# Antibody mutations against a Saccharibacteria transcriptional repressor

The target is a transcriptional repressor, or possibly one domain of it, from a Candidatus Saccharibacteria bacterium.

Target sequence: MELEIKNLLKQQGFSATKTRMAVLGAILKMQPASMQQLISALPDVDRATVYRTVDLFVELNIAKKVHTGFKYRVELSDSFQEHHHHLTCLRCGTVLDVHTPEIEYAIDQTASSNGFRPVRHDLEIIGYCAQCS

The binder is an antibody Fv with the starting sequences: VH: DVQLQESGPSLVKPSQTLSLTCSVTGDSHTSNNWSWIRKFPGNRLEYMGYVYDDGYTEYNPSLKSRISITRDTSKNQYYLDLNSVTTEDTATYYCANWRFRYWGQGTLVTVSA VL: DIVLTQSPATLSVTPGNSVSLSCRASQSIMRLLHWYQQKSHESPRLLIKYANRLLSGIPSRFSGSGSGTDFTLSINSVETEDFGMYFCQQRDDLVDTFGGGTKLEIK

A model of the two together, with the target as the first chain:
């Protein structure tokens, strides 16, 4: 994920500066994040620079703004969330989309240990939800 | 499609405040920054400042002491106030989405005694 | 502030010929440079963003190149509708700046 975005910036002719990677890291940790949350997490980055960096990421389709009126939250673009993690209940059929960064890390380590460069994976956990267990 | 229209006085006296309104119409529910830009006689363009979706404003440092950009989200309008104008502020004033291709038609404001 | 210097100030050309317009930045702005066209009595129109990305609906005779400090807008086989002012703009720093413009006029 982080390496993919770094390569995208370079491919588009932009450097992956310390500031740009710091803003990316804040989005990854906090998404969906308000601008105030991102700014507070980045005390060494000028406020205007955070705004301009988020705008750049939106323009490059690295990030998106999810609006509720004139308030919004920032998260990674859907194109960078190609890894689908689902929990499916056998009884009621509920499907939950989940984000599992610990599993992402383990998958990346497993691929690297075997000389693989992963392109895509899916994770589906099938069982019973809290209401049905 | 987004459409922008500037409105306000075409003549302002020196030392007064220049006040302009940008009215935005169309399907503009996406997050966009809105800016004010002016074009002087002789075709020089100057970025003045902008307001973000959440109300944060950023100004050209050369204007910071006398510029104010505000908004009324219920009217979808953006406002420019430029204090203490001189004849050197005579220009065509545009509102625009500074990262996108949407520009107003511009309004000429003359500062003259 | 980043200064953008456009040259030439005026360029006279016969329709059908090709031209190149220069924009030079006072410091590296990578590819954060945009090109605008403004015809008489019209608003500026964005032609090219990020040095070389042509906007949808802009004729393919327009192209952009460069990175760092030196940028070029090229018009292959100029048409009569292309005459007007051309501006470059940078958005790398906290303050957007524009070049002084190049007037493209009929010879």
């Amino acid at each position: 994920m982080e390496l993919e975005i770094k390569n995208l910036l370079k491919q588009q002719g932009f450097s992956a500066t310390k500031t740009r990677m710091a803003v990316l890291g804040a989005i990854l940790k906090m998404q969906p994040a308000s601008m105030q949350q991102l700014i507070s997490a980045l005390p060494d980055v000028d406020r205007a620079t955070v705004y301009r960096t988020v705008d750049l990421f939106v323009e490059l389709n690295i990030a998106k703004k999810v609006h509720t009126g004139f308030k919004y939250r920032v998260e990674l673009s859907d194109s960078f969330q190609e890894h689908h993690h689902h929990l499916t209940c056998l009884r009621c059929g509920t499907v939950l989309d989940v984000h599992t960064p610990e599993i992402e890390y383990a998958i990346d380590q497993t691929a690297s240990s075997n000389g693989f460069r992963p392109v895509r994976h899916d994770l589906e956990i099938i069982g019973y939800c809290a209401q049905c267990s | 499609d987004v459409q922008l229209q500037e409105s306000g006085p075409s003549l302002v006296k020196p030392s007064q405040t220049l006040s302009l309104t940008c009215s935005v119409t169309g399907d503009s529910h996406t997050s966009n920054n809105w800016s004010w830009i002016r074009k002087f006689p002789g075709n020089r363009l100057e970025y003045m400042g902008y307001v973000y979706d959440d109300g944060y404003t950023e100004y050209n440092p050369s204007l910071k002491s006398r510029i104010s950009i505000t908004r009324d989200t219920s009217k979808n309008q953006y406002y420019l106030d430029l204090n203490s104008v001189t004849t050197e502020d005579t220009a065509t004033y545009y509102c625009a989405n500074w990262r996108f291709r949407y520009w107003g038609q511009g309004t000429l404001v003359t500062v003259s005694a | 502030d980043i200064v953008l210097t456009q040259s030439p100030a005026t360029l006279s050309v016969t329709p059908g010929n090709s031209v190149s317009l220069s924009c030079r930045a006072s410091q590296s702005i990578m590819r954060l440079l945009h090109w605008y066209q403004q015809k008489s009595h019209e608003s500026p129109r964005l032609l090219i963003k990020y040095a070389n990305r042509l906007l949808s609906g802009i004729p393919s005779r327009f192209s952009g190149s460069g990175s760092g400090t030196d940028f070029t807008l090229s018009i292959n086989s100029v048409e009569t509708e292309d005459f007007g002012m051309y501006f470059c703009q940078q958005r790398d720093d906290l303050v957007d700046t524009f070049g002084g413009g190049t007037k493209l006029e009929i010879k």

The site takes in a loop from Gly13 to Ser15, nearby Gln12 and Arg20, a mostly helical stretch from Asp46 to Leu60, and Gln36, Phe70, Lys71 and Tyr72. Target residues have no prefix, while H: and L: mark the binder's heavy and light chains, each numbered sequentially.

All structures and outcomes here are a structural model's predictions, plausible but untested by experiment. Each mutant is made from and compared with the incumbent, the best design so far.

## L: leucine 32 to glutamate

This CDR-L1 mutant is a better predicted binder than the starting design and becomes the incumbent. Leucine only rests against Phe14. Glutamate keeps that contact, hydrogen-bonds to the Ser15 backbone and forms a salt bridge with Arg20, suggesting that this pocket suits an acid. Next door, L:Arg31 trades a hydrogen bond to the Gln12 backbone for a main-chain one with Gly13.

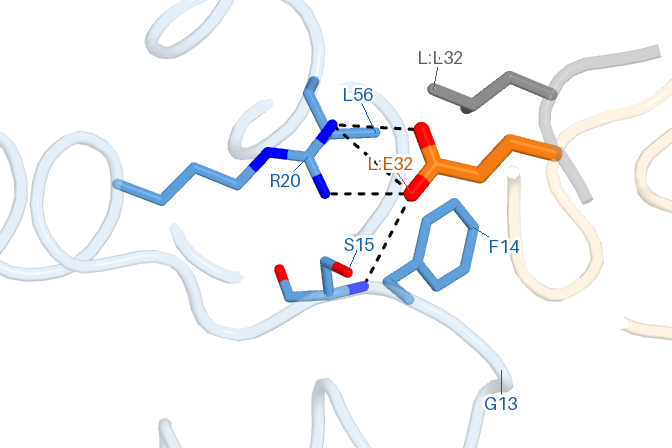
Leucine to glutamate at L:32 beside Phe14, Ser15 and Arg20, with the old side chain gray, the new one orange and target residues blue. Here and below, any dashes link polar atoms that lie close in one sampled model; a bond that most other predictions lack is treated as absent in the text.

## H: tryptophan 98 to lysine; L: tyrosine 50 to lysine and aspartate 93 to leucine

The triple mutant is far less likely to bind, by the model, and is dropped. In the incumbent, L:Tyr50 lies against Phe14 and hydrogen-bonds to Glu59, L:Asp93 engages Arg20 and Thr49, and H:Trp98 has no consistent contact. The mutant cannot be placed reliably, so its contacts are unknown and no single mutation can be blamed.

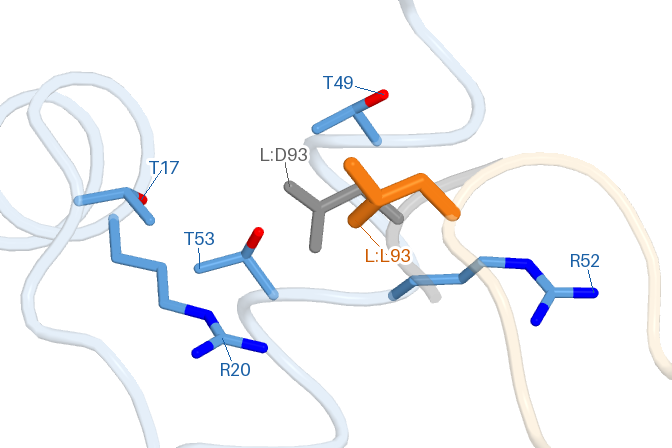
Aspartate to leucine at L:93, with Arg20, Thr49 and Arg52.

## H: arginine 101 to aspartate; L: methionine 30 to glutamate, glutamate 32 to leucine and aspartate 92 to glutamate

Together these mutations are expected to help, and all four carry forward. The acid in CDR-L1 effectively moves two places. Where methionine only lay along the loop, L:Glu30 touches Phe14, pairs with Arg20 and hydrogen-bonds to both the backbone and side chain of Ser15. The restored L:Leu32 keeps just the Phe14 contact.

L:92 gives up a backbone hydrogen bond with Arg52 and now grazes Arg20, while H:101 has no lasting contact in either form. The whole pose shifts and L:Arg53 gains a salt bridge with Glu59, so this mutant alone cannot assign credit.

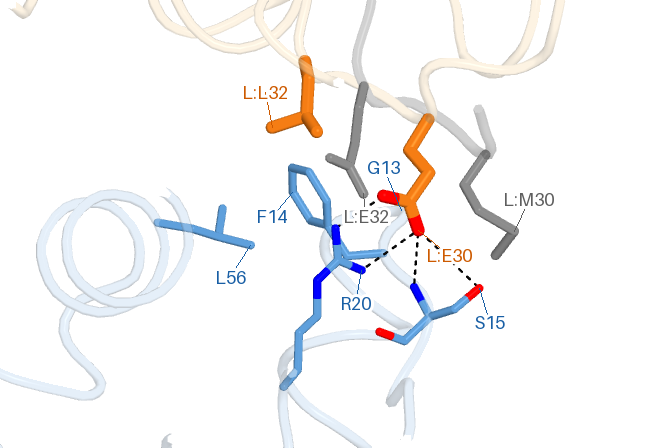
Methionine to glutamate at L:30 and glutamate to leucine at L:32, with Phe14, Ser15 and Arg20.

## H: histidine 29 to arginine

Predicted binding is essentially unchanged, and histidine stays. It brushes His67 and Gly69 from CDR-H1, whereas arginine settles against Gly69 and Phe70. H:Arg99 also comes near the like-charged Lys65, which may offset the added packing.

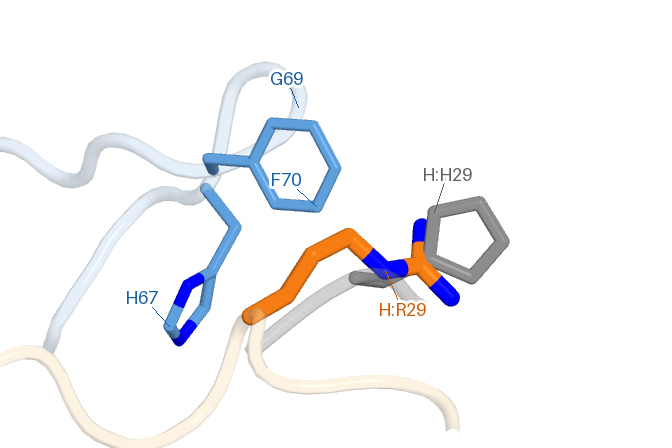
Histidine to arginine at H:29, with His67, Gly69 and Phe70.

## H: serine 31 to lysine

Lysine at this CDR-H1 position gives a poorer predicted binder and is not kept. Serine makes glancing contact with His67, and lysine finds no stable partner. So small a contact change does not explain the outcome.

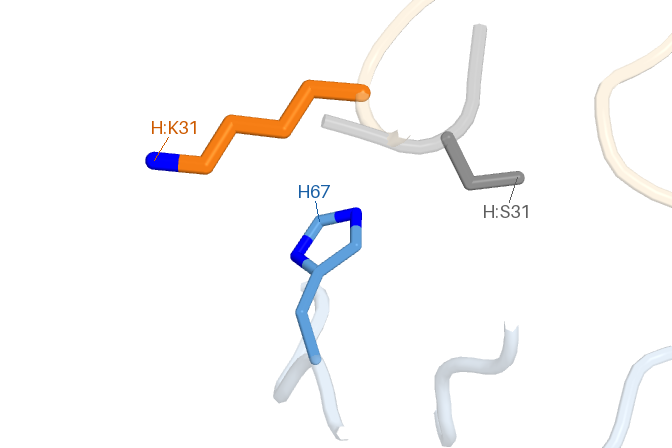
Serine to lysine at H:31 near His67, with the old binder overlaid on the new pose.

## H: tyrosine 52 to aspartate and tyrosine 56 to glycine; L: aspartate 93 to serine

This mutant is superior by the score and takes over as the incumbent. In CDR-H2, H:Tyr52 simply packs against Tyr51. Aspartate preserves that packing, hydrogen-bonds to Tyr51 and forms a salt bridge with Arg47. Glycine at H:56 removes a ring that leaned on Arg47, perhaps making room for the new pair. L:Ser93 retains the backbone hydrogen bond with Arg52. The acid is a plausible source of the gain, but it is not tested alone.

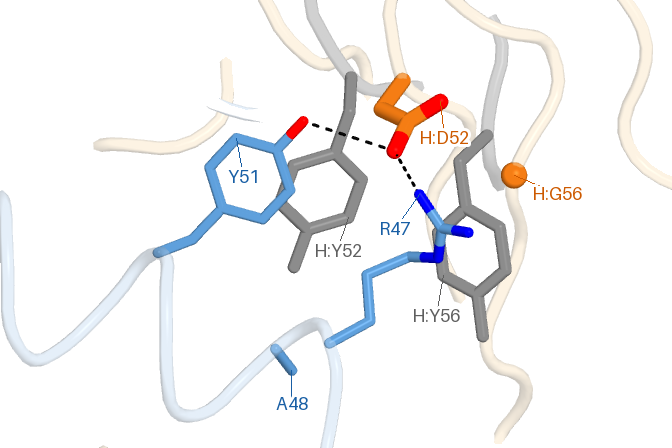
Tyrosine to aspartate at H:52 and tyrosine to glycine at H:56, with Arg47, Ala48 and Tyr51.

## L: glutamate 30 to methionine

Restoring methionine is expected to hurt badly, so glutamate remains. Methionine packs against Phe14, Ser15 and Arg20, but both Ser15 hydrogen bonds and the salt bridge vanish. L:Arg91 also loses its backbone bond with Arg52. L:Glu92 picks up Arg20 without rescuing the mutant, which suggests that the acid's exact placement beside Ser15 matters as well as its charge.

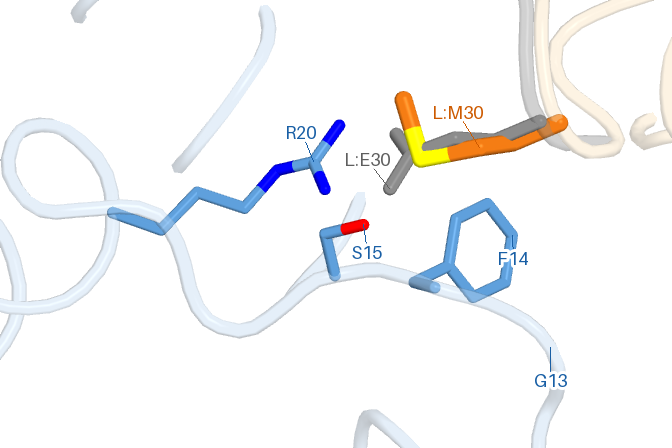
Glutamate to methionine at L:30, with Phe14, Ser15 and Arg20.

## H: aspartate 53 to asparagine and arginine 99 to phenylalanine; L: tyrosine 50 to methionine

The combination is expected to be a much weaker binder and is discarded. In CDR-H3, phenylalanine puts a nonpolar ring against Asp55 where arginine made a salt bridge. L:Met50 still touches Glu59 but exchanges Leu56 for Phe14, and H:53 loses a marginal contact with Lys71. The lost charge pair is a likely contributor, though the effects cannot be separated.

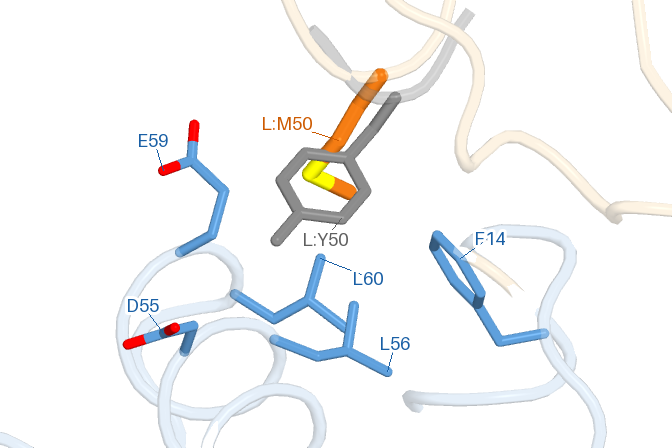
Tyrosine to methionine at L:50, with Phe14, Leu56 and Glu59.

## L: arginine 31 to isoleucine

By the model, this CDR-L1 mutant is much less likely to bind, and the incumbent stands. Arginine lies along Gly13 and Phe14 and hydrogen-bonds to the Gln12 backbone. Isoleucine, shorter and without a side-chain donor, reaches only Phe14.

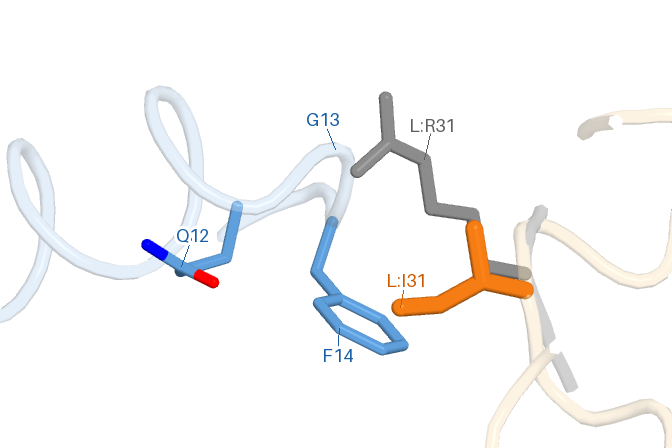
Arginine to isoleucine at L:31, with Gln12, Gly13 and Phe14.

## H: aspartate 54 to leucine; L: leucine 32 to tryptophan and tyrosine 50 to histidine

These mutations make a far poorer predicted binder, and none is kept. The incumbent sets H:Asp54 against Gln36, L:Leu32 against Phe14, and L:Tyr50 against Leu56 and Glu59. The model finds no dependable arrangement for the mutant. Tryptophan might crowd Phe14, but there are no new contacts to confirm this.

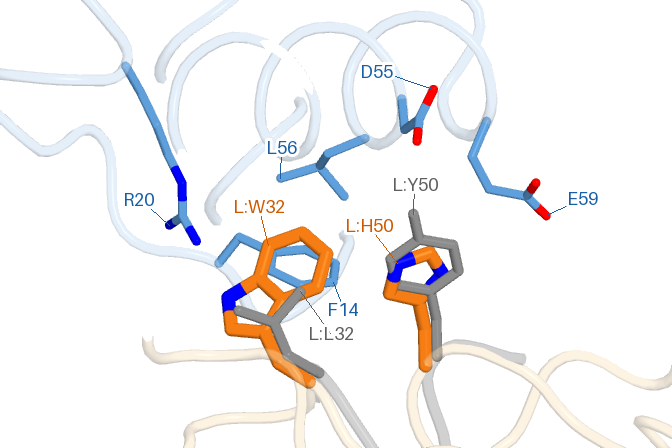
Leucine to tryptophan at L:32 and tyrosine to histidine at L:50 near Phe14, Leu56 and Glu59, with the mutant overlaid on the earlier pose.

## H: threonine 30 to isoleucine and aspartate 53 to glycine; L: arginine 31 to tyrosine

The mutant is inferior by the score and is set aside. L:Tyr31 covers Gly13 and Phe14 as arginine does, but lacks the bond to Gln12. The heavy chain also loses touch with the target at H:30 (Phe70), H:53 (Lys71) and H:Ser31 (Tyr72), so either chain could be responsible.

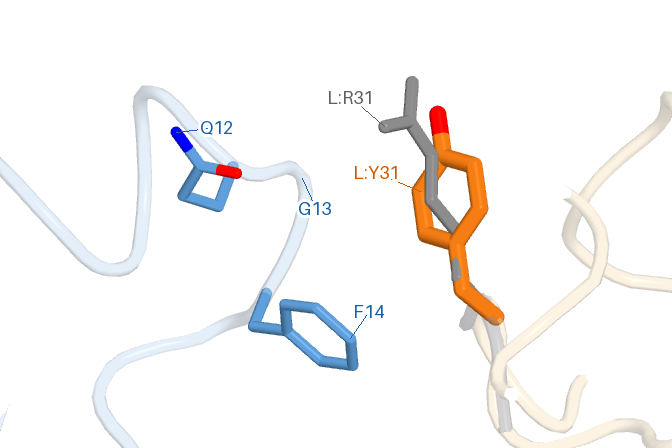
Arginine to tyrosine at L:31, with Gln12, Gly13 and Phe14.

## H: threonine 57 to aspartate

This mutation is expected neither to help nor to hurt appreciably, and threonine stays. It only skims Arg47 from CDR-H2, and aspartate makes no lasting contact. H:Ser31 also slips off Tyr72. An acid seems to add little unless it reaches a partner.

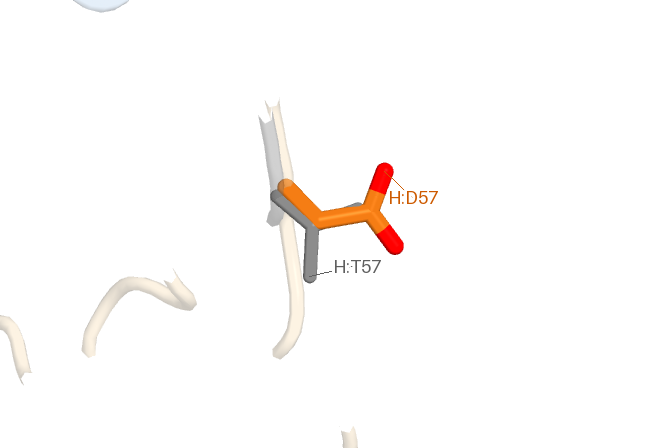
Threonine to aspartate at H:57, with no target residue near enough to draw.

## H: aspartate 52 to glutamate and glycine 56 to arginine; L: leucine 32 to isoleucine and arginine 91 to lysine

A much weaker binder is expected from this set, which is not adopted. The longer H:Glu52 keeps the Arg47 salt bridge but loses the hydrogen bond to Tyr51, while H:Arg56 presses a positive charge against Arg47. L:Ile32 still meets Phe14. L:Lys91 stays near the like-charged Arg52 without the backbone bond that arginine made. Repulsion and lost hydrogen bonds may both contribute.

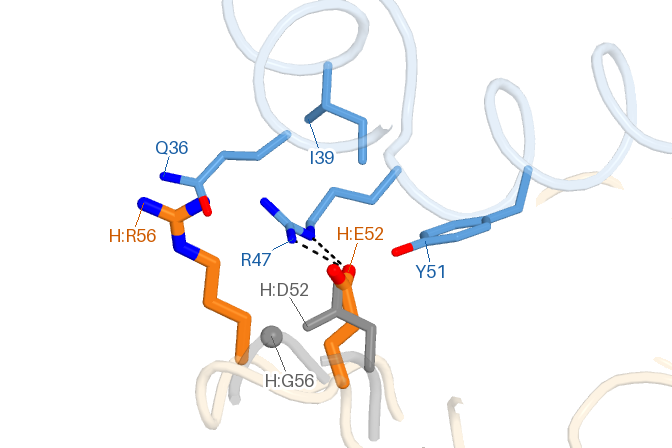
Aspartate to glutamate at H:52 and glycine to arginine at H:56, with Arg47 and Tyr51.

## L: glutamate 30 to threonine

Threonine is far inferior by the score, leaving the incumbent in place. Short and uncharged, it only grazes the loop and Arg20, making none of glutamate's polar bonds. L:Arg31 loses its bond to Gln12 too. As with methionine, the result suggests a need for a carboxylate that reaches both Ser15 and Arg20.

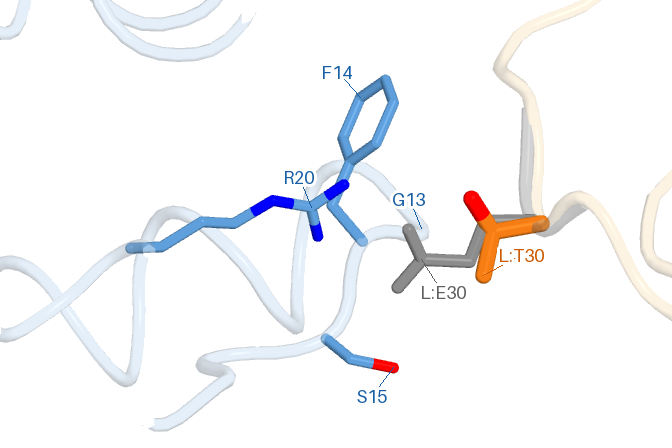
Glutamate to threonine at L:30, with Phe14, Ser15 and Arg20.

## L: arginine 31 to threonine

The mutant is a poorer predicted binder, so arginine is retained. Threonine hardly reaches Phe14 and misses Gln12 and Gly13, and H:Tyr50 loses contact with Ala48. Every replacement at L:31 lacks the Gln12 bond, suggesting that a long hydrogen-bond donor suits this spot. The contacts do not explain why isoleucine costs more than threonine.

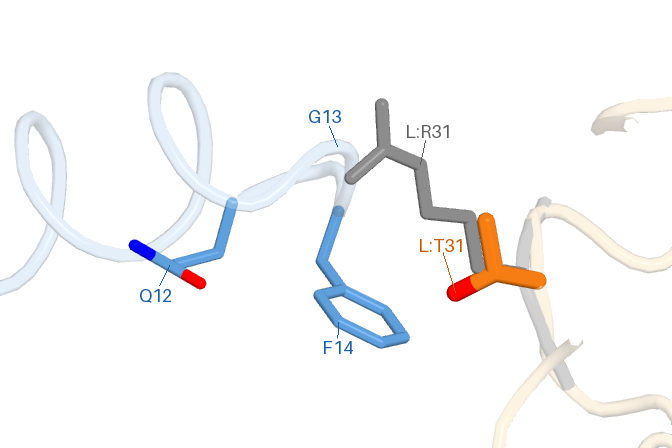
Arginine to threonine at L:31, with Gln12, Gly13 and Phe14.

## The resulting design

The best design is the incumbent established by the H:Asp52, H:Gly56 and L:Ser93 mutant, and it also carries H:Asp101, L:Glu30 and L:Glu92. It is a far better predicted binder than the start, with a confidently modelled interface.

Final sequences: VH: DVQLQESGPSLVKPSQTLSLTCSVTGDSHTSNNWSWIRKFPGNRLEYMGYVDDDGGTEYNPSLKSRISITRDTSKNQYYLDLNSVTTEDTATYYCANWRFDYWGQGTLVTVSA VL: DIVLTQSPATLSVTPGNSVSLSCRASQSIERLLHWYQQKSHESPRLLIKYANRLLSGIPSRFSGSGSGTDFTLSINSVETEDFGMYFCQQRESLVDTFGGGTKLEIK

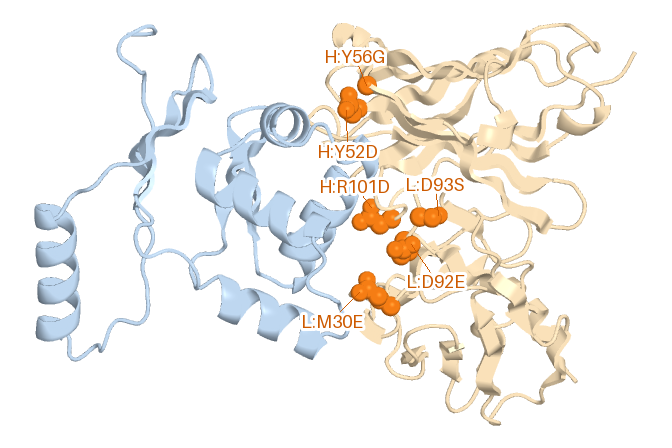
The final complex, with the target pale blue, the binder pale orange and side chains that differ from the start as orange spheres.

## What the target wants from a binder

The predictions most clearly favor two residues in CDR-L1: glutamate at L:30, joining Ser15 and Arg20, and arginine at L:31, running along the loop to the Gln12 backbone. Single mutations support both.

With less certainty, since the evidence comes from combined mutations, they favor a short acid at H:52 for Arg47 and Tyr51, a small neighbor at H:56, and arginine at H:99 for Asp55. The same caution applies to leucine at L:32 against Phe14 and tyrosine at L:50 against Leu56 and Glu59. In the final model, H:Trp98 also covers Ala48 and Tyr51, L:Asp96 pairs with Arg52, and L:Lys49 and L:Arg53 pair with Glu59.

The predictions argue against uncharged replacements at L:30 and L:31, lysine at H:31 and, more tentatively, a positive charge beside Arg47. Overall they favor charged side chains of the right length to meet a target partner and hydrogen-bond as well.